Biochemist: What surface does this antibody Fv cover on the TRAM domain of RimO, the ribosomal protein uS12 methylthiotransferase of Leptospira biflexa serovar Patoc?

The target sequence is: QNRIGKIYPCVVDEVLDDGAIVRRLQDAPEIDEVVYVETKDLKLGQFGKVRVDSFYELDMSGTWVD

The starting design is: VH: QVQLQESGPGLVKPSETLSLTCTVSGGSIGSGGYRWGWIRQPPGKGLEWIGSISSTENTKYNPSLKSRVTISVDTSKNQFSLKMNSMTAADTAVYYCARLFYVISKGDGYRVTEAMDYWGQGTLVTVSS VL: QSALTQPPSVSGAPGQRVAISCTGSSANIGGGYSVHWYQQLPRTAPKLLIYGASRRFSGVPDRFSGSQSGTSASLVITGLQPEDEADYFCQSYDKSLKADVFGTGTKVTVL

Structure prediction before any mutation:
């Protein structure tokens, strides 16, 4: 809930058909909290920023911010 | 609490265009994080996903219907809409609007699906001469 | 030929356990796409019951549970109540069809 609207530095962890899974850089590797972004053409390992738009229990979605 | 309400004509002539609007209250389309979708159900039959749209106007359509379907959003009115061309008797159904949220699962890699947490009450559209 | 197949009907007496299968393929459930379940009472819109295979939606009693394995999923109702008489649909994503897909539906009858 407190994460909605906040922007985090992130890295693309997996590229999917219609988007990507990104991981916030401040999370430890063992923390399994990822953000789904509906941005095409991202590349594995690409750095950027993500704004968290929704938080449904442990599932987050967001918007890639340049 | 988010609520969705379909509006539009209940009767459409063959070959004409269906136009439906879904009005969202108790929440904002423009805040992002969800998709807004249309699902239909012929009387006494199952459910068929038509398509969805995001607050940034990213559309996804069922490929079986894509040539006839346009989904649009008007964030200033907190509404989204469905237009479906070339209606036939086979398109007679109850049409629902719904809010879609993403569900992330992990196996060998990540997978994302959409679930529909809030639905409108549905509106029957009959295609008849 | 539906992407997700369910038995047309199941029945049970009050207090009994019923299970509803949802059979898919490698293009959907078997590909790791999670299953969601909806309850549709007569003449009403579907309501989300279970999402992400096994997570209960807000307000859903714990007598409803879900699971998913291989190419199939299951919804289980324990302690069957008269108000559970409804149609139940599974739903997932199918990568081959590039579409959200619903199961064929199961009518639950309480005897």
């Amino acid at each position: 809930q407190n994460r909605i609207g906040k922007i985090y530095p992130c890295v693309v962890d997996e590229v999917l058909d219609d988007g990507a899974i990104v991981r916030r850089l401040q999370d430890a590797p063992e923390i399994d909290e990822v953000v789904y972004v509906e941005t095409k053409d991202l590349k594995l390992g690409q750095f950027g920023k993500v704004r968290v738009d929704s938080f449904y229990e442990l599932d987050m979605s967001g918007t890639w911010v340049d | 609490q988010v609520q969705l309400q379909e509006s539009g004509p209940g009767l459409v002539k063959p070959s004409e265009t269906l136009s439906l609007t879904c009005t969202v209250s108790g929440g904002s389309i423009g805040s992002g994080g969800y998709r807004w979708g249309w699902i239909r159900q012929p009387p006494g039959k199952g459910l068929e996903w038509i398509g969805s749209i995001s607050s940034t106007e990213n559309t996804k359509y069922n490929p079986s219907l894509k040539s006839r379907v346009t989904i649009s959003v008007d964030t200033s009115k907190n509404q989204f809409s469905l237009k479906m061309n070339s209606m036939t008797a086979a398109d007679t159904a109850v049409y629902y609007c719904a809010r879609l949220f993403y569900v992330i699962s992990k196996g060998d890699g990540y997978r994302v699906t959409e679930a529909m947490d809030y639905w409108g009450q549905g509106t029957l559209v009959t295609v008849s001469s | 030929q539906s992407a997700l197949t369910q038995p047309p009907s199941v029945s049970g007496a009050p207090g009994q356990r019923v299970a509803i299968s949802c059979t898919g393929s490698s293009a959907n459930i078997g590909g790791g796409y999670s299953v969601h379940w909806y309850q549709q009472l007569p003449r009403t819109a579907p309501k989300l019951l279970i999402y992400g295979a096994s997570r209960r939606f807000s307000g859903v009693p714990d007598r409803f549970s879900g699971s998913q394995s291989g190419t199939s999923a299951s919804l289980v109702i324990t302690g069957l109540q008269p108000e559970d008489e409804a149609d139940y649909f599974c739903q997932s994503y199918d990568k081959s069809l590039k579409a959200d897909v619903f199961g064929t539906g199961t009518k639950v009858t309480v005897l």

Structural biologist: It covers beta strands and adjoining loops. The target presents Ile21, Val34, Tyr36 and Tyr56 for packing, amid acidic residues such as Glu14, Glu38 and Asp59. The antibody's long CDR-H3 supplies much of the contact. All structures and binding effects here are computed, and none is measured. Numbering is sequential along each chain; antibody residues carry VH or VL, and unprefixed residues belong to the target.

Biochemist: Let's call the best design so far the template. What happens in the first trial, with VH Ile104Lys and VH Tyr110Val?

Structural biologist: Both sit in CDR-H3. VH Ile104 rests on Val34, Tyr36 and Asp59, while VH Tyr110 covers Glu14, Ile21 and Val34 and hydrogen-bonds to Arg23. Predicted binding is far weaker. No reliable pose emerges, but a charge and a shorter side chain probably cover this hydrophobic patch poorly.

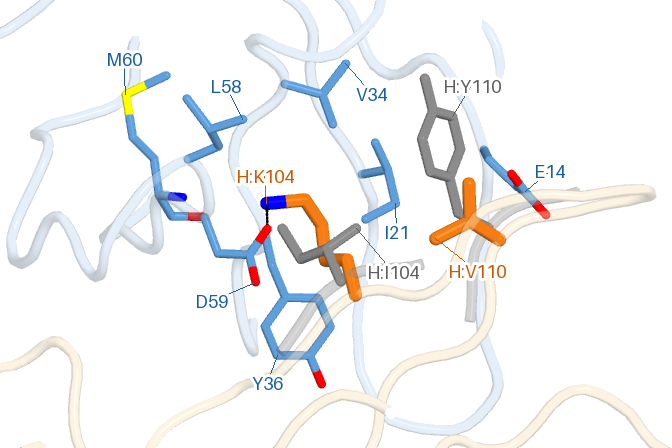
VH Ile104Lys and VH Tyr110Val near Ile21, Val34 and Asp59, with old side chains gray, new ones orange and target residues blue. The close-ups each come from a single predicted structure, whose polar contacts are dashed; the description keeps to bonds found in a majority of the models.

Biochemist: What about VH Tyr34Leu with VH Val112Glu?

Structural biologist: VH Tyr34, in CDR-H1, lies against Ser54, and VH Val112, in CDR-H3, against Tyr36. The pair is predicted to be very harmful. The antibody's placement becomes uncertain. Glutamate plausibly suits neither the aromatic ring nor the acidic surroundings, though the leucine may contribute.

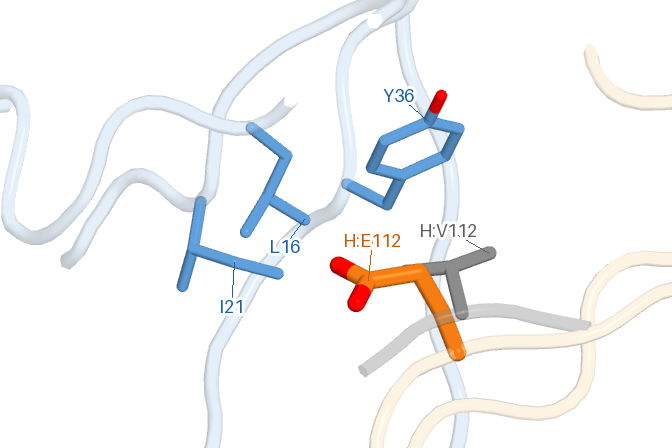
VH Val112Glu overlaid on the template's pose, beside Leu16, Ile21 and Tyr36.

Biochemist: And VH Gly33Tyr with VH Phe101Lys?

Structural biologist: VH Gly33 makes backbone hydrogen bonds to Ser54 and Ser61, and VH Phe101, in CDR-H3, meets Tyr56. Predicted affinity falls sharply. Without a dependable pose, I can only infer that tyrosine crowds a close backbone approach, or that lysine replaces aromatic packing badly.

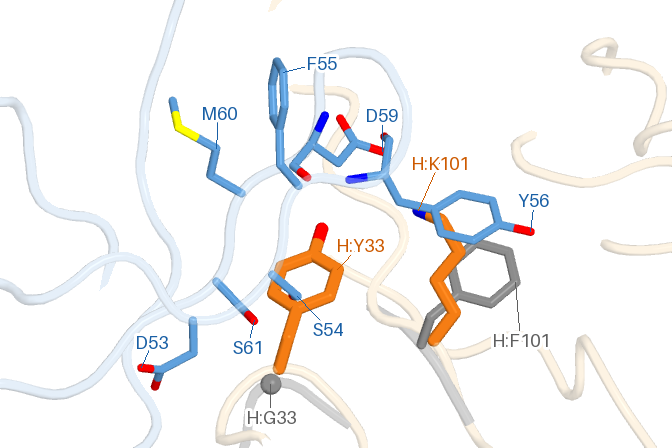
VH Gly33Tyr and VH Phe101Lys overlaid on the template's pose, near Ser54, Tyr56 and Ser61.

Biochemist: How do VH Tyr102Val and VH Ser105Ala fare in CDR-H3?

Structural biologist: VH Tyr102 touches Tyr36, Glu38 and Ser61, hydrogen-bonding to the glutamate; VH Ser105 has no persistent partner. The changes are predicted to be harmless, with no gain, so the template stays. Valine keeps Tyr36 and Ser61 but loses Glu38, and VH Ile104 leaves Tyr36. The ring and its hydrogen bond seem dispensable.

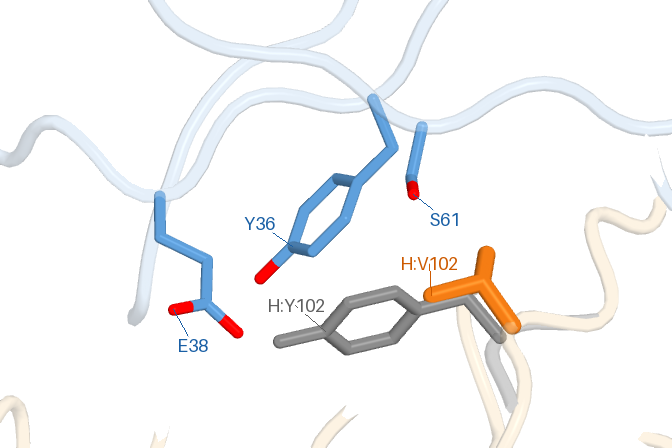
VH Tyr102Val beside Tyr36, Glu38 and Ser61.

Biochemist: What comes of VH Tyr110Phe with VL Phe57Ser?

Structural biologist: The tyrosine's hydroxyl reaches Arg23, and VL Phe57, in CDR-L2, leans on Tyr56. Predicted binding is about the same, and neither change is kept. Both contacts disappear, but VH Phe110 still covers Glu14, Ile21 and Val34 and retains the backbone bond to Glu14. That suggests the ring matters more than its hydroxyl.

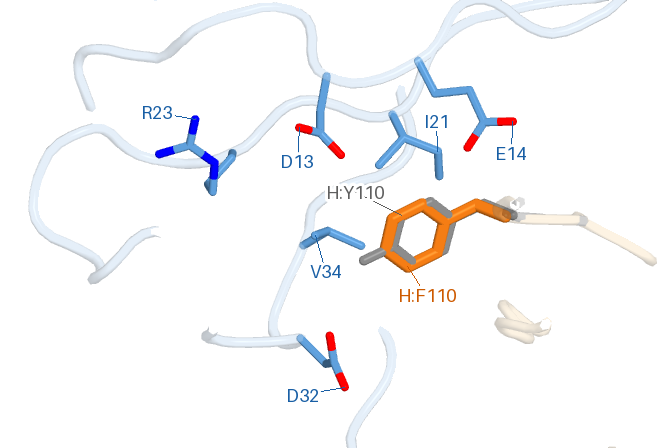
VH Tyr110Phe among Glu14, Ile21, Arg23 and Val34.

Biochemist: What about VH Gly33Lys with VH Phe101Met?

Structural biologist: These replace the glycine bonded to Ser54 and Ser61 and the ring against Tyr56. The variant is predicted to bind much more weakly. Lysine touches Ser54 and methionine reaches Tyr56, but the pose shifts and the glycine's backbone bonds vanish. VH Tyr34 also leaves Ser54, and VH Asp117 loses its bond to Tyr56. There may be little room for a large side chain at VH position 33.

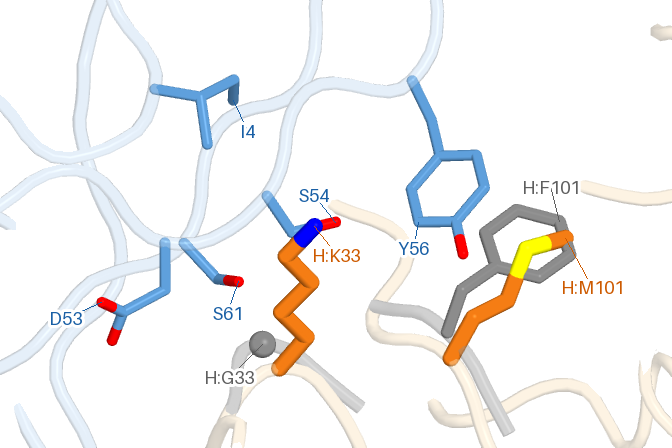
VH Gly33Lys and VH Phe101Met near Ser54, Tyr56 and Ser61.

Biochemist: How does the trial of VH Thr56Lys and VH Tyr102Trp go?

Structural biologist: VH Thr56, in CDR-H2, has no regular contact, whereas VH Tyr102 meets Tyr36, Glu38 and Ser61. Predicted affinity rises, and both changes enter the template. Tryptophan keeps those neighbours without the hydrogen bond, and lysine grazes Thr63. A broader ring or extra positive charge facing an acidic target could be responsible.

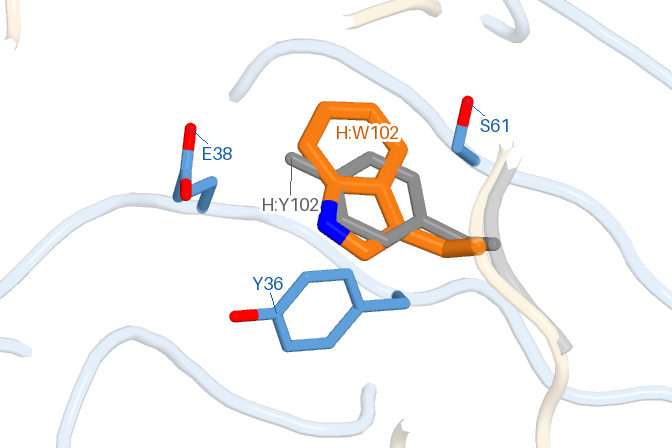
VH Tyr102Trp beside Tyr36, Glu38 and Ser61.

Biochemist: And VH Arg35Asn with VH Lys106Phe?

Structural biologist: VH Arg35, in CDR-H1, forms a salt bridge with Glu38, and VH Lys106, in CDR-H3, brushes Asp32. This design is inferior to the template by the score. Asparagine scarcely reaches Glu38, and phenylalanine finds no lasting partner. VH Lys60 also loses a salt bridge to Asp18, and VH Tyr110 its bonds to Arg23 and Asp32. Removing two positive charges probably costs attraction to this surface.

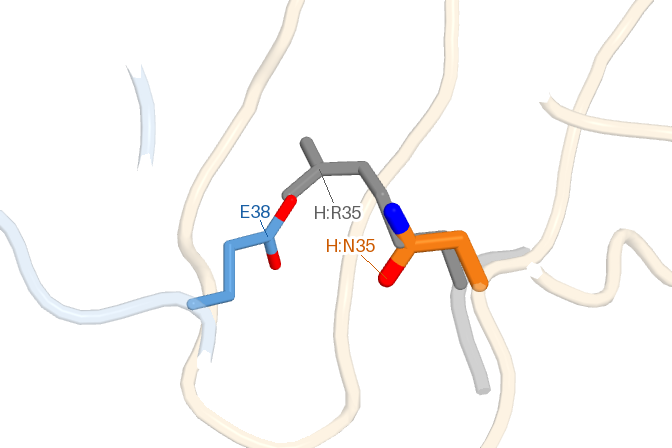
VH Arg35Asn beside Glu38.

Biochemist: What do VH Asp117Phe and VL Lys98Asn do?

Structural biologist: VH Asp117, in CDR-H3, hydrogen-bonds to Tyr56; VL Lys98, in CDR-L3, makes no stable contact. The pair is predicted to be helpful and is carried forward. The new ring packs against Tyr56, while VH Phe101 gains Ser54, Phe55 and Asp59. Glu38 loses a salt bridge with VH Lys60, but also the nearby like charge of VH Glu114. Fuller aromatic packing is the likeliest explanation, although neither change is tested alone.

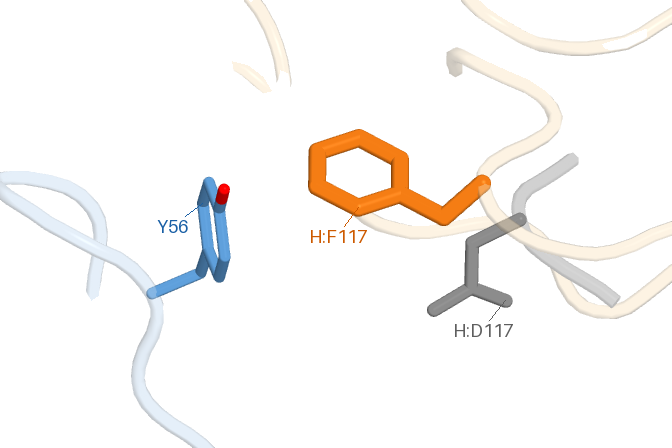
VH Asp117Phe beside Tyr56.

Biochemist: What about VH Trp102Val with VH Glu114Tyr?

Structural biologist: The tryptophan spans Tyr36, Glu38 and Ser61, while the glutamate, also in CDR-H3, has no consistent contact. Predicted binding is stronger, making this the template. Valine keeps only Tyr36, which the new tyrosine just skims. VL Arg55 gains Leu58, and VH Gly33 loses its bond to Ser61. These contacts hardly explain the gain; shedding a negative charge near an acidic target might.

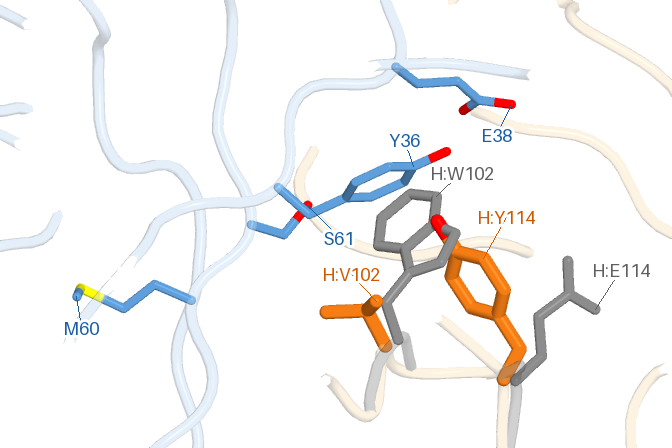
VH Trp102Val and VH Glu114Tyr near Tyr36, Glu38 and Ser61.

Biochemist: How about VH Val102Glu with VH Lys106Leu?

Structural biologist: The valine rests on Tyr36, and the lysine now sits near the like charge of Arg23. Predicted affinity falls steeply. No trustworthy pose results, but a carboxylate near Glu38, together with one less positive charge, could outweigh any relief beside Arg23.

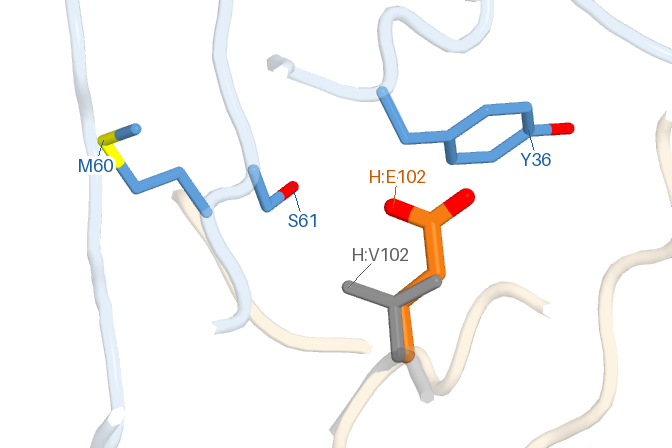
VH Val102Glu overlaid on the template's pose, near Tyr36, Met60 and Ser61.

Biochemist: What follows from VH Phe101Pro with VH Tyr110Phe?

Structural biologist: VH Phe101 contacts Ser54, Phe55, Tyr56 and Asp59, and the VH Tyr110 hydroxyl bonds to Arg23 and Asp32. The combination is predicted to bind more weakly. Proline holds none of that packing, the hydroxyl bonds go, and VH Ile104 and VL Phe57 leave Ile21 and Tyr56, respectively. Since removing the hydroxyl is tolerated in an earlier pairing, I mainly suspect the proline.

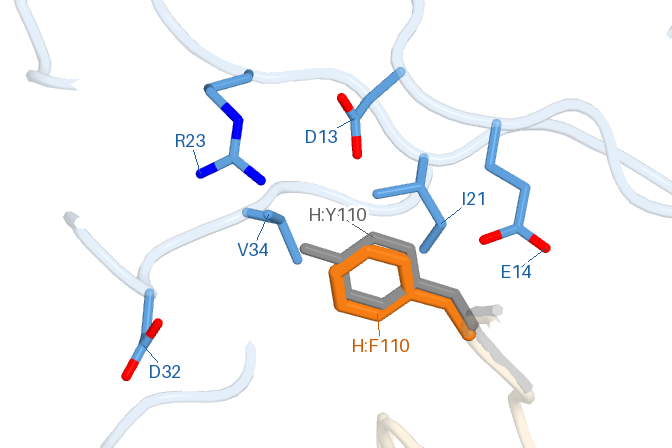
VH Tyr110Phe near Glu14, Ile21, Arg23 and Asp32.

Biochemist: And VH Phe101Arg with VH Ile104Val?

Structural biologist: The phenylalanine has those same partners, and the isoleucine now lies on Ile21 and Val34. These changes are predicted to be harmful. Arginine hydrogen-bonds to Ser54 and touches Tyr56, but misses Phe55 and Asp59. Valine preserves the backbone bond to Asp59 yet loses both hydrophobic neighbours. Reduced packing at either site could account for it, so positive charge is no guarantee.

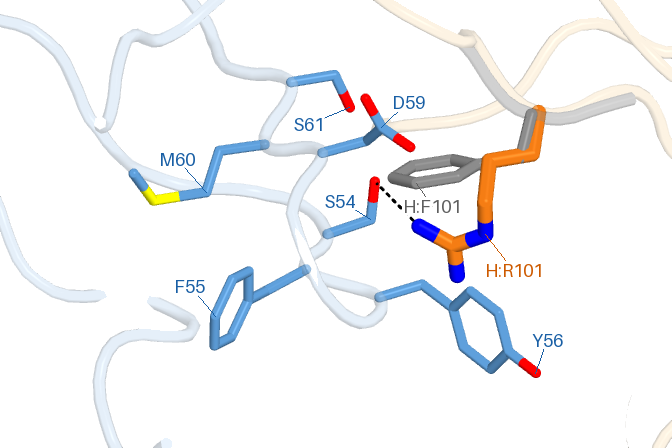
VH Phe101Arg among Ser54, Phe55, Tyr56 and Asp59.

Biochemist: What happens with VH Gly32Glu and VH Phe117His?

Structural biologist: VH Gly32, in CDR-H1, lightly touches Asp53 and Ser54, and VH Phe117 sits against Tyr56. By the score, the variant is far inferior. Glutamate remains in marginal contact, histidine lets go of Tyr56, and VH Phe101 loses Ser54, Phe55 and Asp59. Repulsion from Asp53 and a loosened aromatic cluster are both plausible causes.

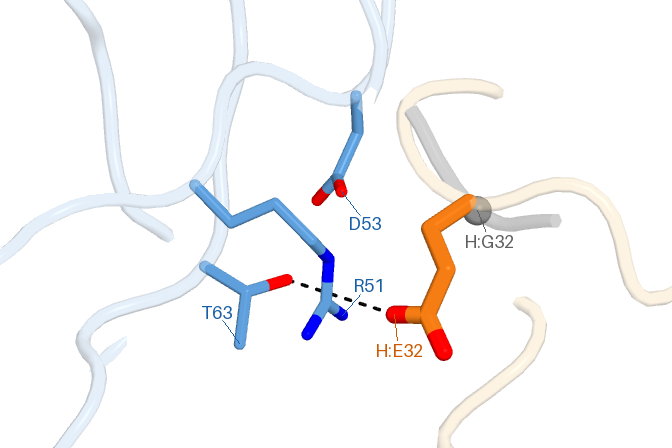
VH Gly32Glu near Arg51, Asp53 and Thr63.

Biochemist: What if VH Tyr110Phe comes with VH Phe117Met?

Structural biologist: That removes the hydroxyl bonded to Arg23 and Asp32 and a ring against Tyr56. Predicted binding is much weaker. VH Phe110 keeps its packing and methionine still touches Tyr56, but VH Phe101 again loses Ser54, Phe55 and Asp59. The recurrence suggests that VH Phe117 helps seat VH Phe101, though the missing hydroxyl may also count.

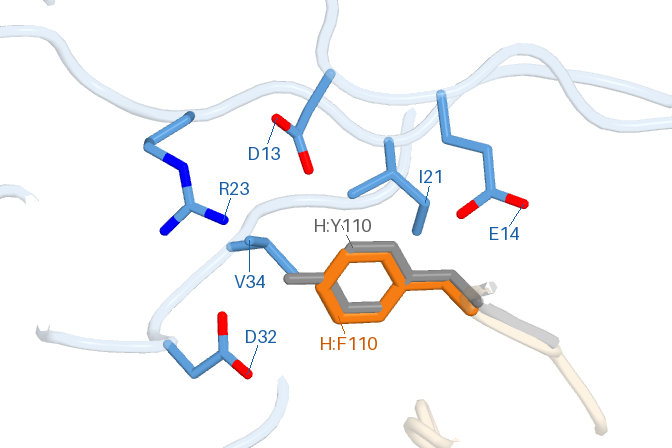
VH Tyr110Phe beside Ile21, Arg23, Asp32 and Val34.

Biochemist: How do VH Asn58Phe and VH Val112Phe compare with the template?

Structural biologist: VH Asn58, in CDR-H2, only brushes Glu38, while VH Val112 nestles against Leu16 and Tyr36. Predicted affinity falls a long way. VH Phe58 packs against Glu38, VH Phe112 keeps the valine's partners, and VL Arg55 leaves Leu58. The contacts don't explain so large a drop; crowding, or shielding Glu38 from water, is possible.

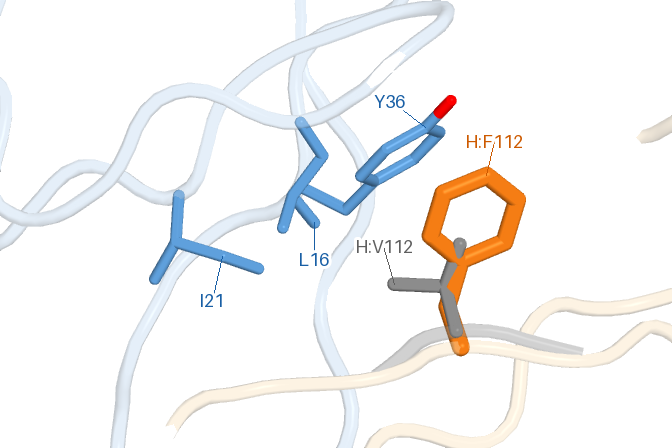
VH Val112Phe beside Leu16, Ile21 and Tyr36.

Biochemist: And VH Tyr34His with VH Val112Lys?

Structural biologist: The tyrosine touches Ser54, and the valine Leu16 and Tyr36. This variant is predicted to bind more weakly. Histidine retains Ser54, and lysine keeps Tyr36 while trading Leu16 for a salt bridge with Asp18. Meanwhile, VH Arg35 loses its bridge to Glu38, and VH Tyr110 its bond to Asp32. The new charge pair apparently fails to repay those losses.

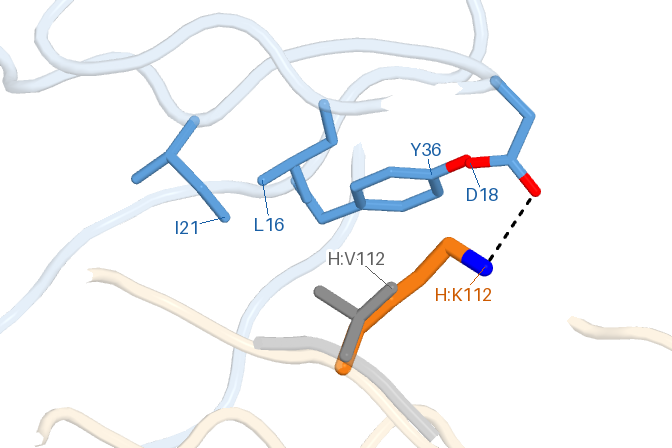
VH Val112Lys near Leu16, Asp18 and Tyr36.

Biochemist: Which design is best overall?

Structural biologist: The template from the tenth trial, carrying VH Thr56Lys, VH Tyr102Val, VH Glu114Tyr, VH Asp117Phe and VL Lys98Asn. It is predicted to bind far more tightly than the start, and its interface is modelled with confidence.

Its sequence is: VH: QVQLQESGPGLVKPSETLSLTCTVSGGSIGSGGYRWGWIRQPPGKGLEWIGSISSKENTKYNPSLKSRVTISVDTSKNQFSLKMNSMTAADTAVYYCARLFVVISKGDGYRVTYAMFYWGQGTLVTVSS VL: QSALTQPPSVSGAPGQRVAISCTGSSANIGGGYSVHWYQQLPRTAPKLLIYGASRRFSGVPDRFSGSQSGTSASLVITGLQPEDEADYFCQSYDKSLNADVFGTGTKVTVL

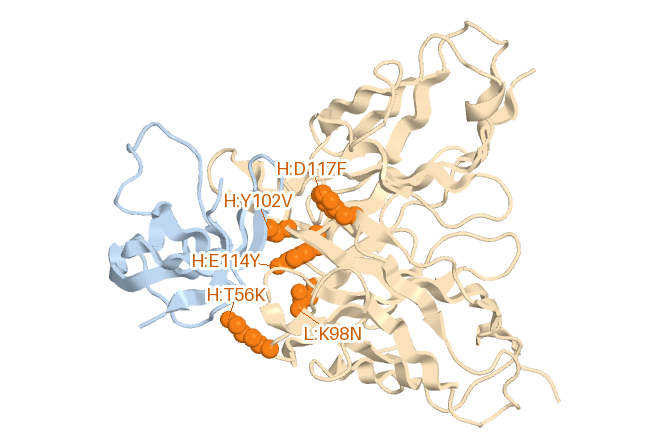
The whole final complex, with the target pale blue, the antibody pale orange and side chains that differ from the start as orange spheres.

Biochemist: So what does this target want from a binder?

Structural biologist: The predictions favor hydrophobic packing bordered by positive charges, although paired changes make each position's role an inference. Around Tyr56, they favor phenylalanine at both VH 101 and VH 117, supported by VL Tyr51 and VL Phe57. Over Ile21 and Val34, they favor VH Ile104 and an aromatic ring at VH 110, anchored by backbone bonds to Asp59 and Glu14. Beside Tyr36, VH 102 accepts valine, tyrosine or tryptophan, while VH 112 does best as a compact valine.

Around that core, VH Arg35, VH Lys60, VL Arg55 and VL Lys95 pair with Glu38, Asp18, Glu57 and Asp17, respectively. Every variant that adds glutamate has much weaker predicted binding, whereas both that remove an acid improve on their template. The predictions therefore argue against new negative charge, against bulk at VH Gly33, and against trading the central hydrophobic side chains for charged ones, even positive ones.